# Side-chain replacements in a nanobody against indole-3-glycerol-phosphate synthase

The target, indole-3-glycerol-phosphate synthase from Flavobacteriales, has the sequence: MNVLDQIIANKRLEVAQLRQSQSLESFSKSVYFDRVALSLKESLLSAGFGIIAEIKRKSPSGGNIKTELDVTEQAQFYEQNGAAGISILTDSTYFGGSIDDILKAREAVNIPLLRKEFIIDEIQLYEAKAIGADAILLIGAVLQPKEAQQLTNKAHELGLEVLYEVHTPEEIAHIPPNADLIAVNNRDLKAQKTSLEHSFKLAPLLPAGIPLISASGIKTAEEIAALKAASYSGALIGESILRDGHLAQLTQNLTP

The starting binder, a nanobody, has the sequence: QVQLVESGGGSVQAGGSLRLSCVASGDLFVDIPLGWFRQAPGKEREGVAALGWLWEETYYADSVKGRFTVSLDNAKNTVYLQMNSLKPEDTALYYCAAGDVEVDDLLDASNVDYWGQGTQVTVSA

Co-folded model of the target and the binder:
Amino acid sequence: MNVLDQIIANKRLEVAQLRQSQSLESFSKSVYFDRVALSLKESLLSAGFGIIAEIKRKSPSGGNIKTELDVTEQAQFYEQNGAAGISILTDSTYFGGSIDDILKAREAVNIPLLRKEFIIDEIQLYEAKAIGADAILLIGAVLQPKEAQQLTNKAHELGLEVLYEVHTPEEIAHIPPNADLIAVNNRDLKAQKTSLEHSFKLAPLLPAGIPLISASGIKTAEEIAALKAASYSGALIGESILRDGHLAQLTQNLTP
Amino acid sequence: QVQLVESGGGSVQAGGSLRLSCVASGDLFVDIPLGWFRQAPGKEREGVAALGWLWEETYYADSVKGRFTVSLDNAKNTVYLQMNSLKPEDTALYYCAAGDVEVDDLLDASNVDYWGQGTQVTVSA
Repeated sequence: MNVLDQIIANKRLEVAQLRQSQSLESFSKSVYFDRVALSLKESLLSAGFGIIAEIKRKSPSGGNIKTELDVTEQAQFYEQNGAAGISILTDSTYFGGSIDDILKAREAVNIPLLRKEFIIDEIQLYEAKAIGADAILLIGAVLQPKEAQQLTNKAHELGLEVLYEVHTPEEIAHIPPNADLIAVNNRDLKAQKTSLEHSFKLAPLLPAGIPLISASGIKTAEEIAALKAASYSGALIGESILRDGHLAQLTQNLTP
Repeated sequence: QVQLVESGGGSVQAGGSLRLSCVASGDLFVDIPLGWFRQAPGKEREGVAALGWLWEETYYADSVKGRFTVSLDNAKNTVYLQMNSLKPEDTALYYCAAGDVEVDDLLDASNVDYWGQGTQVTVSA
């Protein structure tokens, strides 16, 4: 089995455990549950082209334990340097993430937070709302079309926006018509192509009226300019690219 | 703590094949790519191939493209380098590597966080 299948199998166990320890009603008691979510879609459209900056935990290095990532400082750094939103990994087993990272970021910044998670059950949407997320990820490679539609409808009932990720042209027919954003994932399992060729190829095939995000492999201001010219509204960019002041460089080259 | 252990090196005639293995253990998250480097006598380490865990995307140095294939066995936490059509200039100490960067950026040695101990490949003319 590939890693994705293993992640989803583990996620089903996590969801079962969550349903045993929490009720849908228990999430409504969170200080964030009645909060009016920020719009990631509007943040990207207002910017003309926005960067969604990823927060990611670092692995231990060189046999020494590194200082733990300070999520508060990192989120504030991204906000100060012009990110249109922040993507936060919450899978602990495979990515080392945590829902506590969203809680910390919510306290620290006033820009949209995307929960980057393998969402397979509505209880995860209630949890996302309760921790102060503004948007959630749905992955086309993981979800049947009916499941994706049901989760999108529930996310909207909770006031969350949906970023729907596609990898292949075959997944396009399965996009929920009411998805708020579409991400094109540039990863190609077996080809050495330019990182953005996939985004350019898929853009004309995607539904009109839903803003487009390019994900994975975006590194340079030239690539961002090309995506903007291809009618993309933003890019999801990994932490390793945004290091050493690169985020500020990229955002300075966007609209004044 | 992450450990990378290579095996499968040896001697082969030009035109032959070898398969290297790298077993990864420890706290290695799936968004940290694995790859292969090599160091010929008197030269700096150079990136050979890299692979991502989740989507299994691959990148190759131009000098090996079409001859080498990197692959993954998730059940064994093992990355393979299948080396075909070997040439004398492929003679080197081969290292498994991992680094918290984009997969294609792993081909730069400065981005490597974890190194294996190396396995020797010798290709006779």

Residues are numbered sequentially along each chain, not by an antibody scheme. All structures and binding changes described here are a model's predictions rather than observations.

The site is formed mainly by target loops and the N-terminal helix. The binder's CDR1 lies against target Y94 and F95, its CDR2 reaches target L4, H167 and R187, and its acidic CDR3 faces target K56, R187 and K219. Each variant is built on the running best, initially the starting binder, and compared with it.

## 1. D31V, E57D and Y59Q

Binder D31 forms a salt bridge with target K56 and rests on F95. In CDR2, E57 pairs with target R187, and Y59 grazes target Q192. Applied to the running best, these replacements are predicted to disfavor binding strongly, and they are discarded.

V31 contacts target Y94 and F95 but cannot pair with K56. D57 keeps its salt bridge, and Q59 lies against target Q192. The binder shifts, and its F29 leaves target Y94, F95 and G96. Disruption of CDR1 is a plausible cause, although no single replacement is isolated.

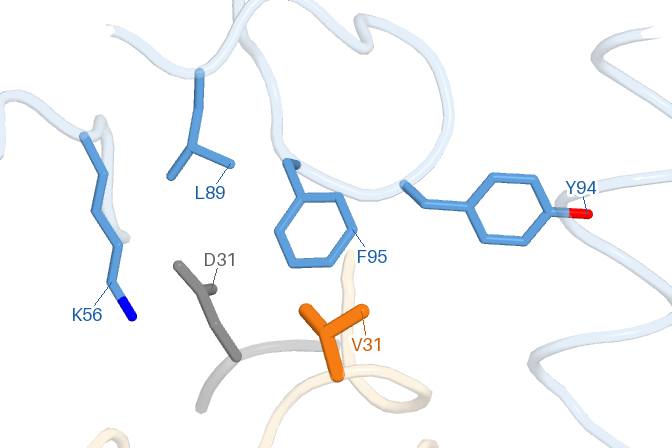
D31V beside target K56, L89, Y94 and F95, with the old side chain gray, the new one orange and target residues blue. In every panel, a dashed line is a polar contact in that particular model; the text follows the consensus of the predictions, so the two can differ.

## 2. D100S

In CDR3, binder D100 forms a salt bridge with target K56. Compared with the running best, D100S produces tighter predicted binding, and this variant becomes the running best.

S100 gives up the salt bridge, but its backbone hydrogen-bonds to target R243. Framework residue K65 loses its hydrogen bond to target Q192. The new backbone contact may outweigh these losses, so the result need not mean that charge is unwelcome here.

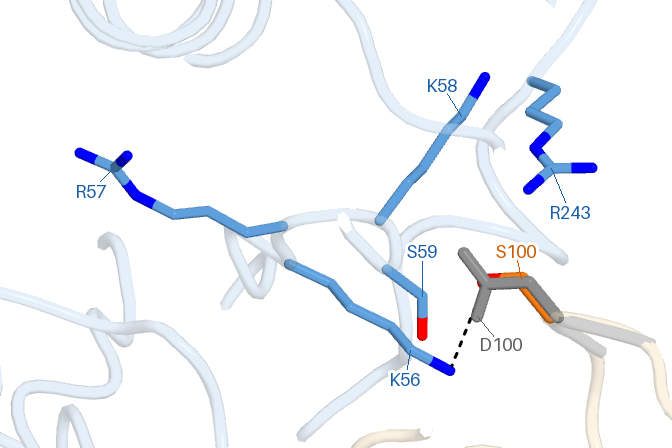
D100S with target K56, S59 and R243.

## 3. V101H

Binder V101, also in CDR3, only brushes target K56 and S240. The model suggests that V101H leaves affinity lower than before, so valine stays.

H101 settles against target S240, and binder T58 and Y59 gain hydrogen bonds to target Q192 and K193, while binder E102 leaves target I241. The larger ring may displace its loop, but these mixed changes offer no clear explanation.

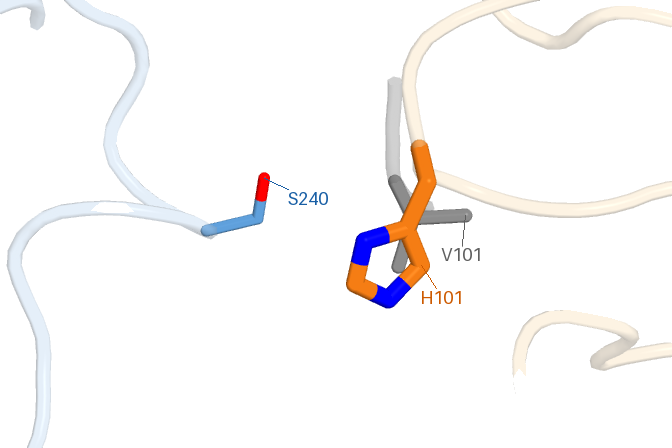
V101H beside target S240.

## 4. F29M

The ring of binder F29, in CDR1, lies among target S59, P60, Y94, F95 and G96. After F29M, the predicted affinity is lower, and phenylalanine is retained.

M29 holds target Y94 and F95 but loses S59, P60 and G96, while binder T58 gains a hydrogen bond to the target Q192 backbone. A slender, flexible chain probably fills the space between these loops less well than a broad ring.

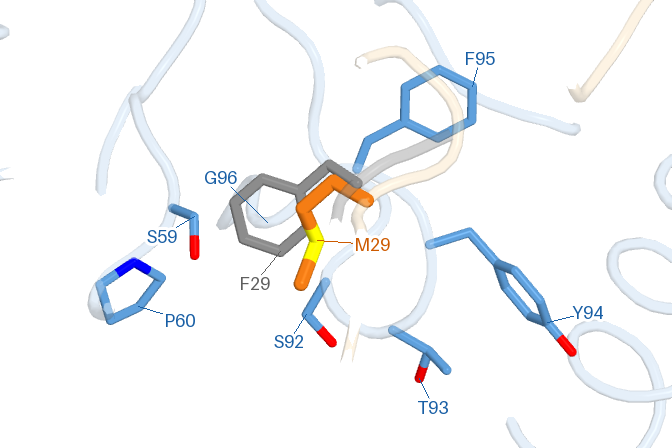
F29M among target S59, P60, Y94, F95 and G96.

## 5. Y114N

Binder Y114, in CDR3, makes glancing contact with target S59 and S61. For the Y114N variant, the interface is predicted to bind about as well as before, and the running best stands.

N114 is similarly loose beside target G62 and G63, and binder T58 again reaches the target Q192 backbone. The ring apparently contributes little at this edge of the site.

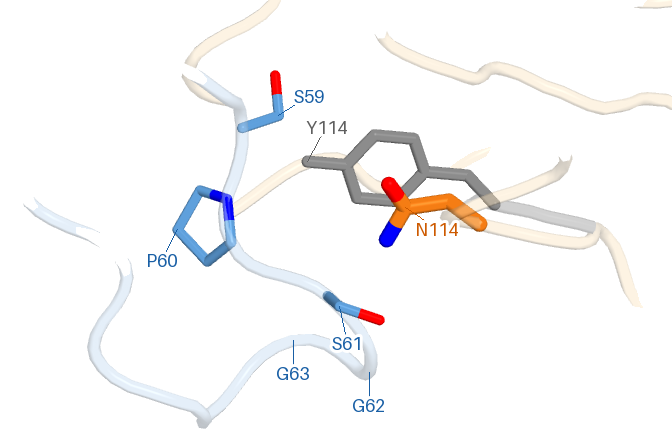
Y114N beside the target loop from S59 to G63.

## 6. F29M, L54F and Y59K

Binder F29 sits against the target loops bearing P60 and F95, L54 in CDR2 contacts target V3 and L4, and Y59 here touches and hydrogen-bonds to target T194. The computed call on this combination is far worse, and it is dropped.

The model cannot place the variant reliably, so its contacts are unknown. F29M is already unfavorable alone, and the two CDR2 replacements may add to its cost.

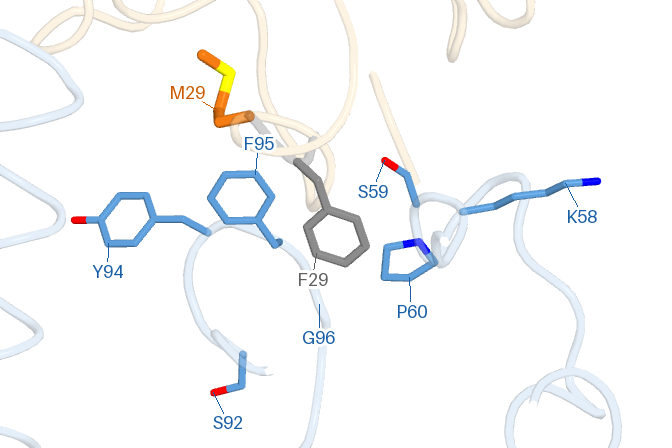
F29M near target P60, Y94 and F95, with the variant laid onto the earlier design's pose.

## 7. L54F, T58Y and E102D

Binder L54 rests on target V3 and L4, and T58 shares a backbone hydrogen bond with target Q192. In CDR3, E102 pairs with target R187 and lies against K219 and I241. Together, the replacements are expected to disfavor binding heavily, and none is kept.

Again no dependable pose emerges. Phenylalanine could crowd the target's N-terminal helix, and the shorter aspartate could fall short of target R187, but these possibilities cannot be separated.

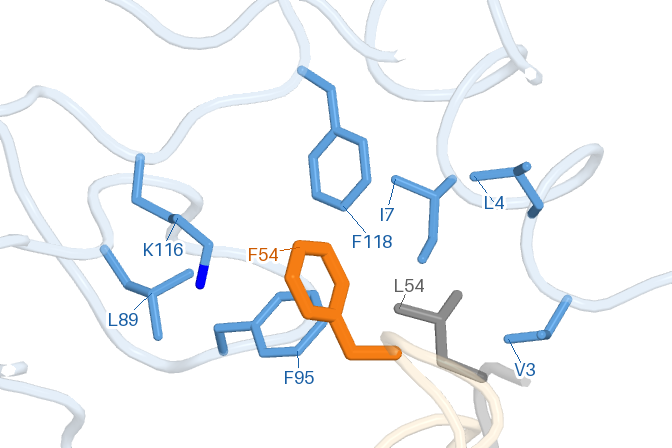
L54F near target V3, L4, I7 and F95.

## 8. Y59N

Binder Y59 lies against target T194 and hydrogen-bonds to both its side chain and its backbone. Compared with the running best, Y59N produces roughly equivalent predicted binding and is not adopted.

N59 has no lasting contact with the target. Binder E102 trades target I241 for a hydrogen bond to the G217 backbone, and binder D113 gains a salt bridge with target K58. Either the tyrosine's contacts are worth little or these gains offset their loss.

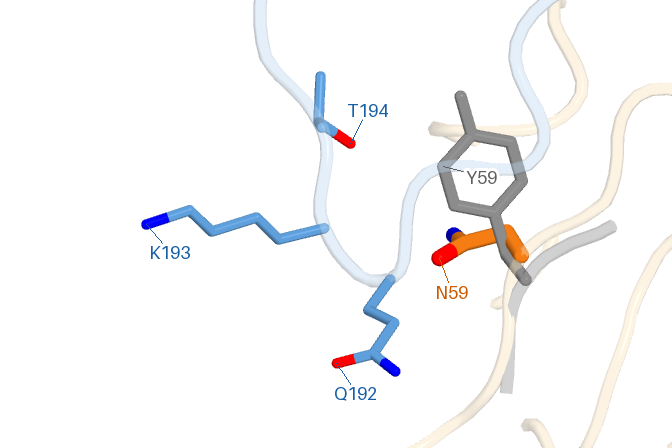
Y59N beside target Q192, K193 and T194.

## 9. L28D, F29I and Y114L

Binder L28 and Y114 both skim target S59, whereas F29 is lodged against target P60, Y94 and F95. The model suggests that these replacements leave affinity far lower than before, so the running best is unchanged.

The binding orientation is too uncertain to yield contacts. Given F29M, loss of the ring at position 29 is a reasonable suspect, though the added charge at 28 or the leucine at 114 could also matter.

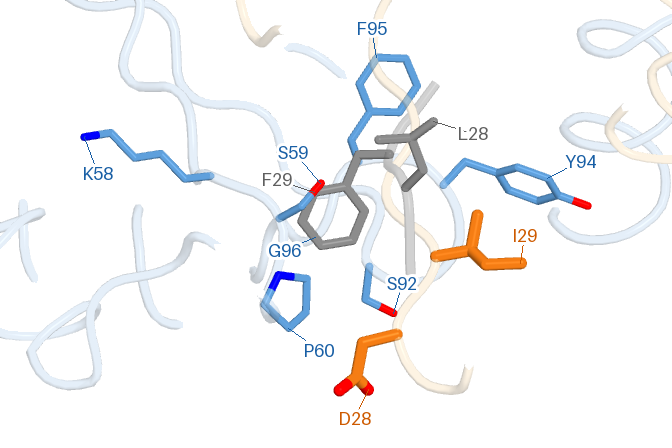
F29I and L28D near target S59, P60, Y94 and F95, with the variant laid onto the earlier design's pose.

## 10. D27A, F29L and S100A

The backbones of binder D27 and S100 hydrogen-bond to target S59 and R243, respectively, and F29 contacts the target loops around P60 and F95. After these replacements, the predicted affinity is much lower, and all are set aside.

No reliable complex is obtained. Alanine can in principle preserve backbone hydrogen bonds, which again directs suspicion toward the missing ring, without proving it responsible.

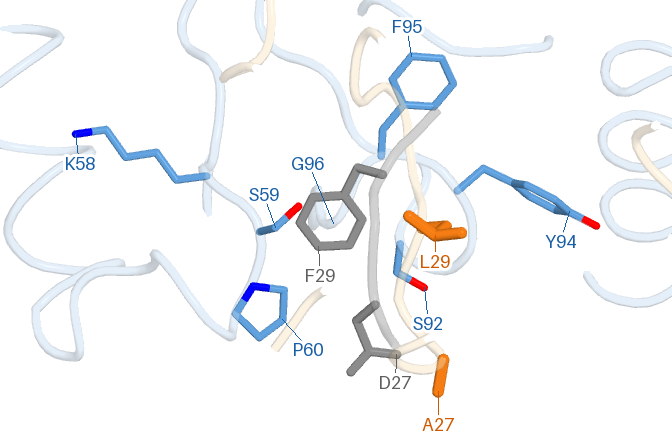
F29L and D27A near target S59, P60, Y94 and F95, with the variant laid onto the earlier design's pose.

## 11. L54V

Binder L54 meets V3 and L4 on the hydrophobic face of the target's N-terminal helix. For the L54V variant, the interface is predicted to bind far worse, and leucine remains.

V54 contacts target L4 and I7 instead. Binder W53 moves onto target V3 and Y59 onto K193, while E102 loses target I241. These exchanges hardly explain so large a penalty. Since valine is also hydrophobic, the position probably depends on leucine's particular reach and shape.

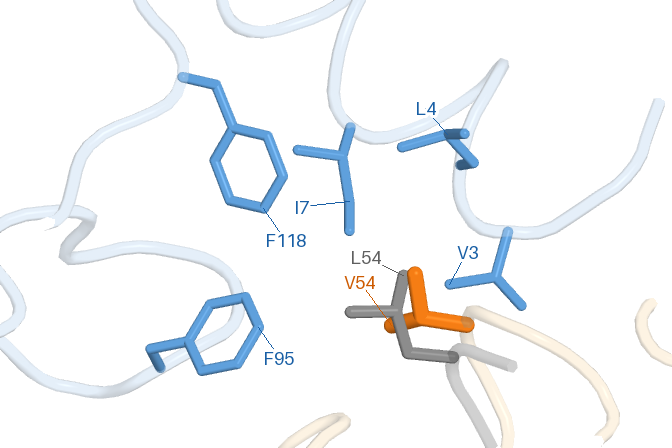
L54V with target V3, L4, I7 and F95.

## 12. W53R, E57D and S100D

Binder W53, in CDR2, is barely in reach of target V3. E57 pairs with target R187 and touches K193, and the S100 backbone hydrogen-bonds to target R243. The computed call is better, and this variant becomes the running best.

R53 remains marginal to target V3, and D57 keeps the R187 salt bridge. The restored D100 retains the backbone bond and forms salt bridges with target K56 and R243, although it also approaches the like-charged target E239. Binder D31 stays paired with target K56 but no longer presses against it.

The original D100 lacked the R243 contact, so engaging that arginine may underlie the gains both here and with D100S. The credit cannot, however, be divided among the three replacements.

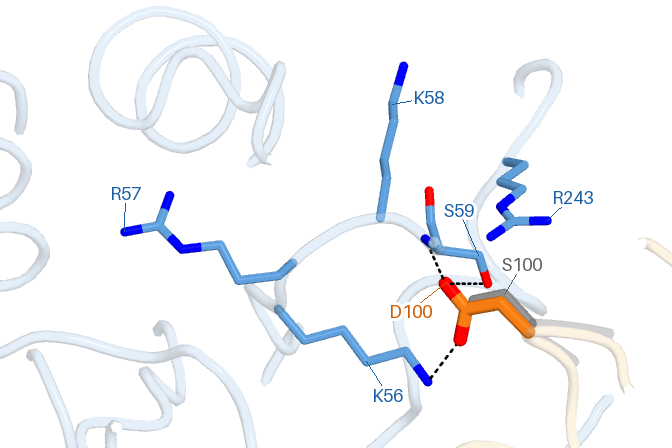
S100D with target K56, S59 and R243.

## 13. D31G, L54K and G99P

Binder D31 pairs with target K56 and touches F95, L54 rests on target L4, and G99 in CDR3 has no persistent contact. Applied to the running best, these replacements are predicted to disfavor binding severely and are not carried forward.

The model finds no convincing placement. Each could be costly: glycine removes a salt bridge, lysine brings charge to a hydrophobic surface, and proline restricts the CDR3 backbone.

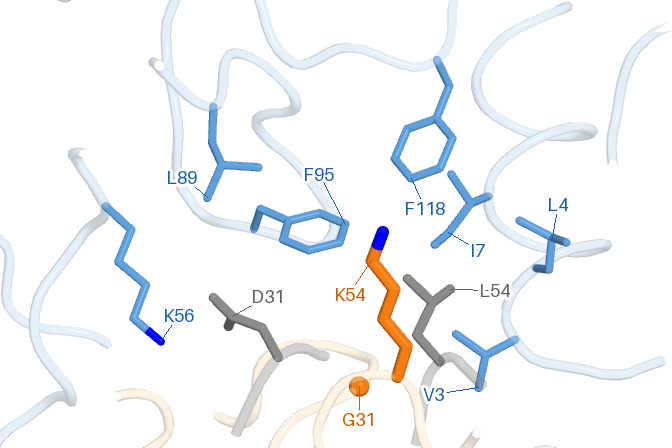
L54K and D31G near target L4, K56 and F95, with the variant laid onto the earlier design's pose.

## 14. D31I, V101L and D113H

Binder D31 engages target K56 and F95, V101 now rests on target S240, and D113 in CDR3 makes no stable contact. Compared with the running best, this combination produces much looser predicted binding and is discarded.

I31 contacts target Y94 and F95 without the salt bridge. L101 reaches target F95 and hydrogen-bonds through its backbone to K56, while H113 stays free. The pose shifts: binder Y59 gains target K193, but V30 loses target V3, F95 and its backbone bond to Y94. As in the D31V variant, a hydrophobic residue at 31 accompanies a displaced CDR1, suggesting that the aspartate helps position this loop.

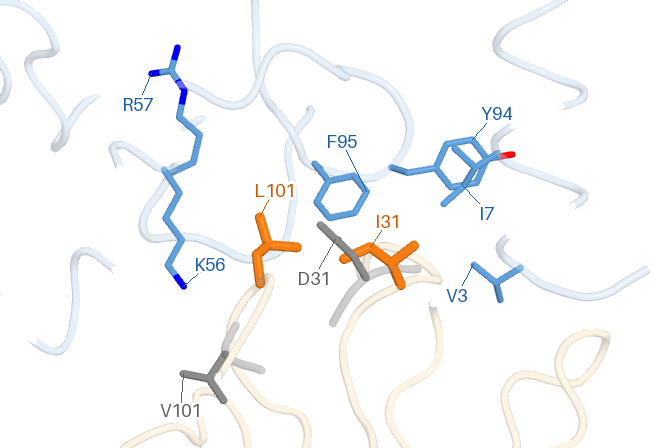
D31I and V101L near target V3, K56, Y94 and F95, with the old binder laid onto the new pose.

## The resulting design and the requirements of the site

The best design overall is variant 12: QVQLVESGGGSVQAGGSLRLSCVASGDLFVDIPLGWFRQAPGKEREGVAALGRLWEDTYYADSVKGRFTVSLDNAKNTVYLQMNSLKPEDTALYYCAAGDVEVDDLLDASNVDYWGQGTQVTVSA

It differs from the start only by W53R and E57D, since position 100 has returned to aspartate. Its interface is modelled with confidence, and its predicted binding is far better than that of the starting binder.

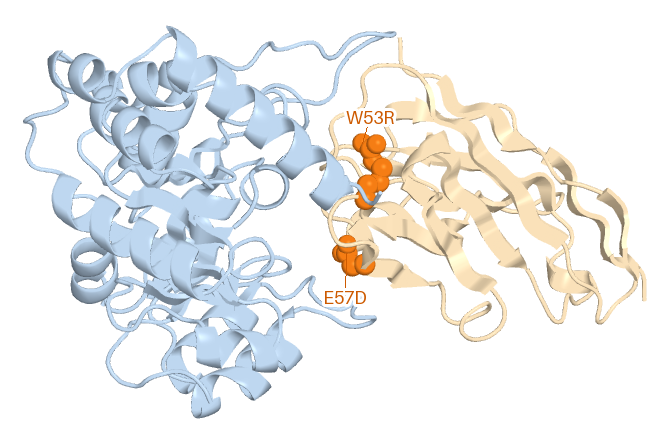
The whole final complex, with the target pale blue, the binder pale orange and side chains that differ from the start as orange spheres.

The predictions favor a binder that joins closely fitted hydrophobic groups to acidic ones. Binder position 29 is best served by an aromatic ring against target Y94, F95 and G96, and position 54 by leucine against target L4. Single replacements support both preferences, as well as valine over histidine at 101. Binder V30 and W55 extend the packing, though neither is varied.

The target's basic residues are met by binder carboxylates: D31 for K56, D100 for K56 and R243, D57 and E102 for R187, and D104 and D105 for K219. This network is inferred mostly from the modelled contacts, and serine also serves at 100 with its backbone bonded to target R243. R53 and D57 are favored only as part of a combination, while positions 59 and 114 each tolerate asparagine.

The predictions argue against removing the ring at 29, shortening the leucine at 54 and enlarging 101. Less directly, they also disfavor bulk or charge at 54 and loss of the acid at 31.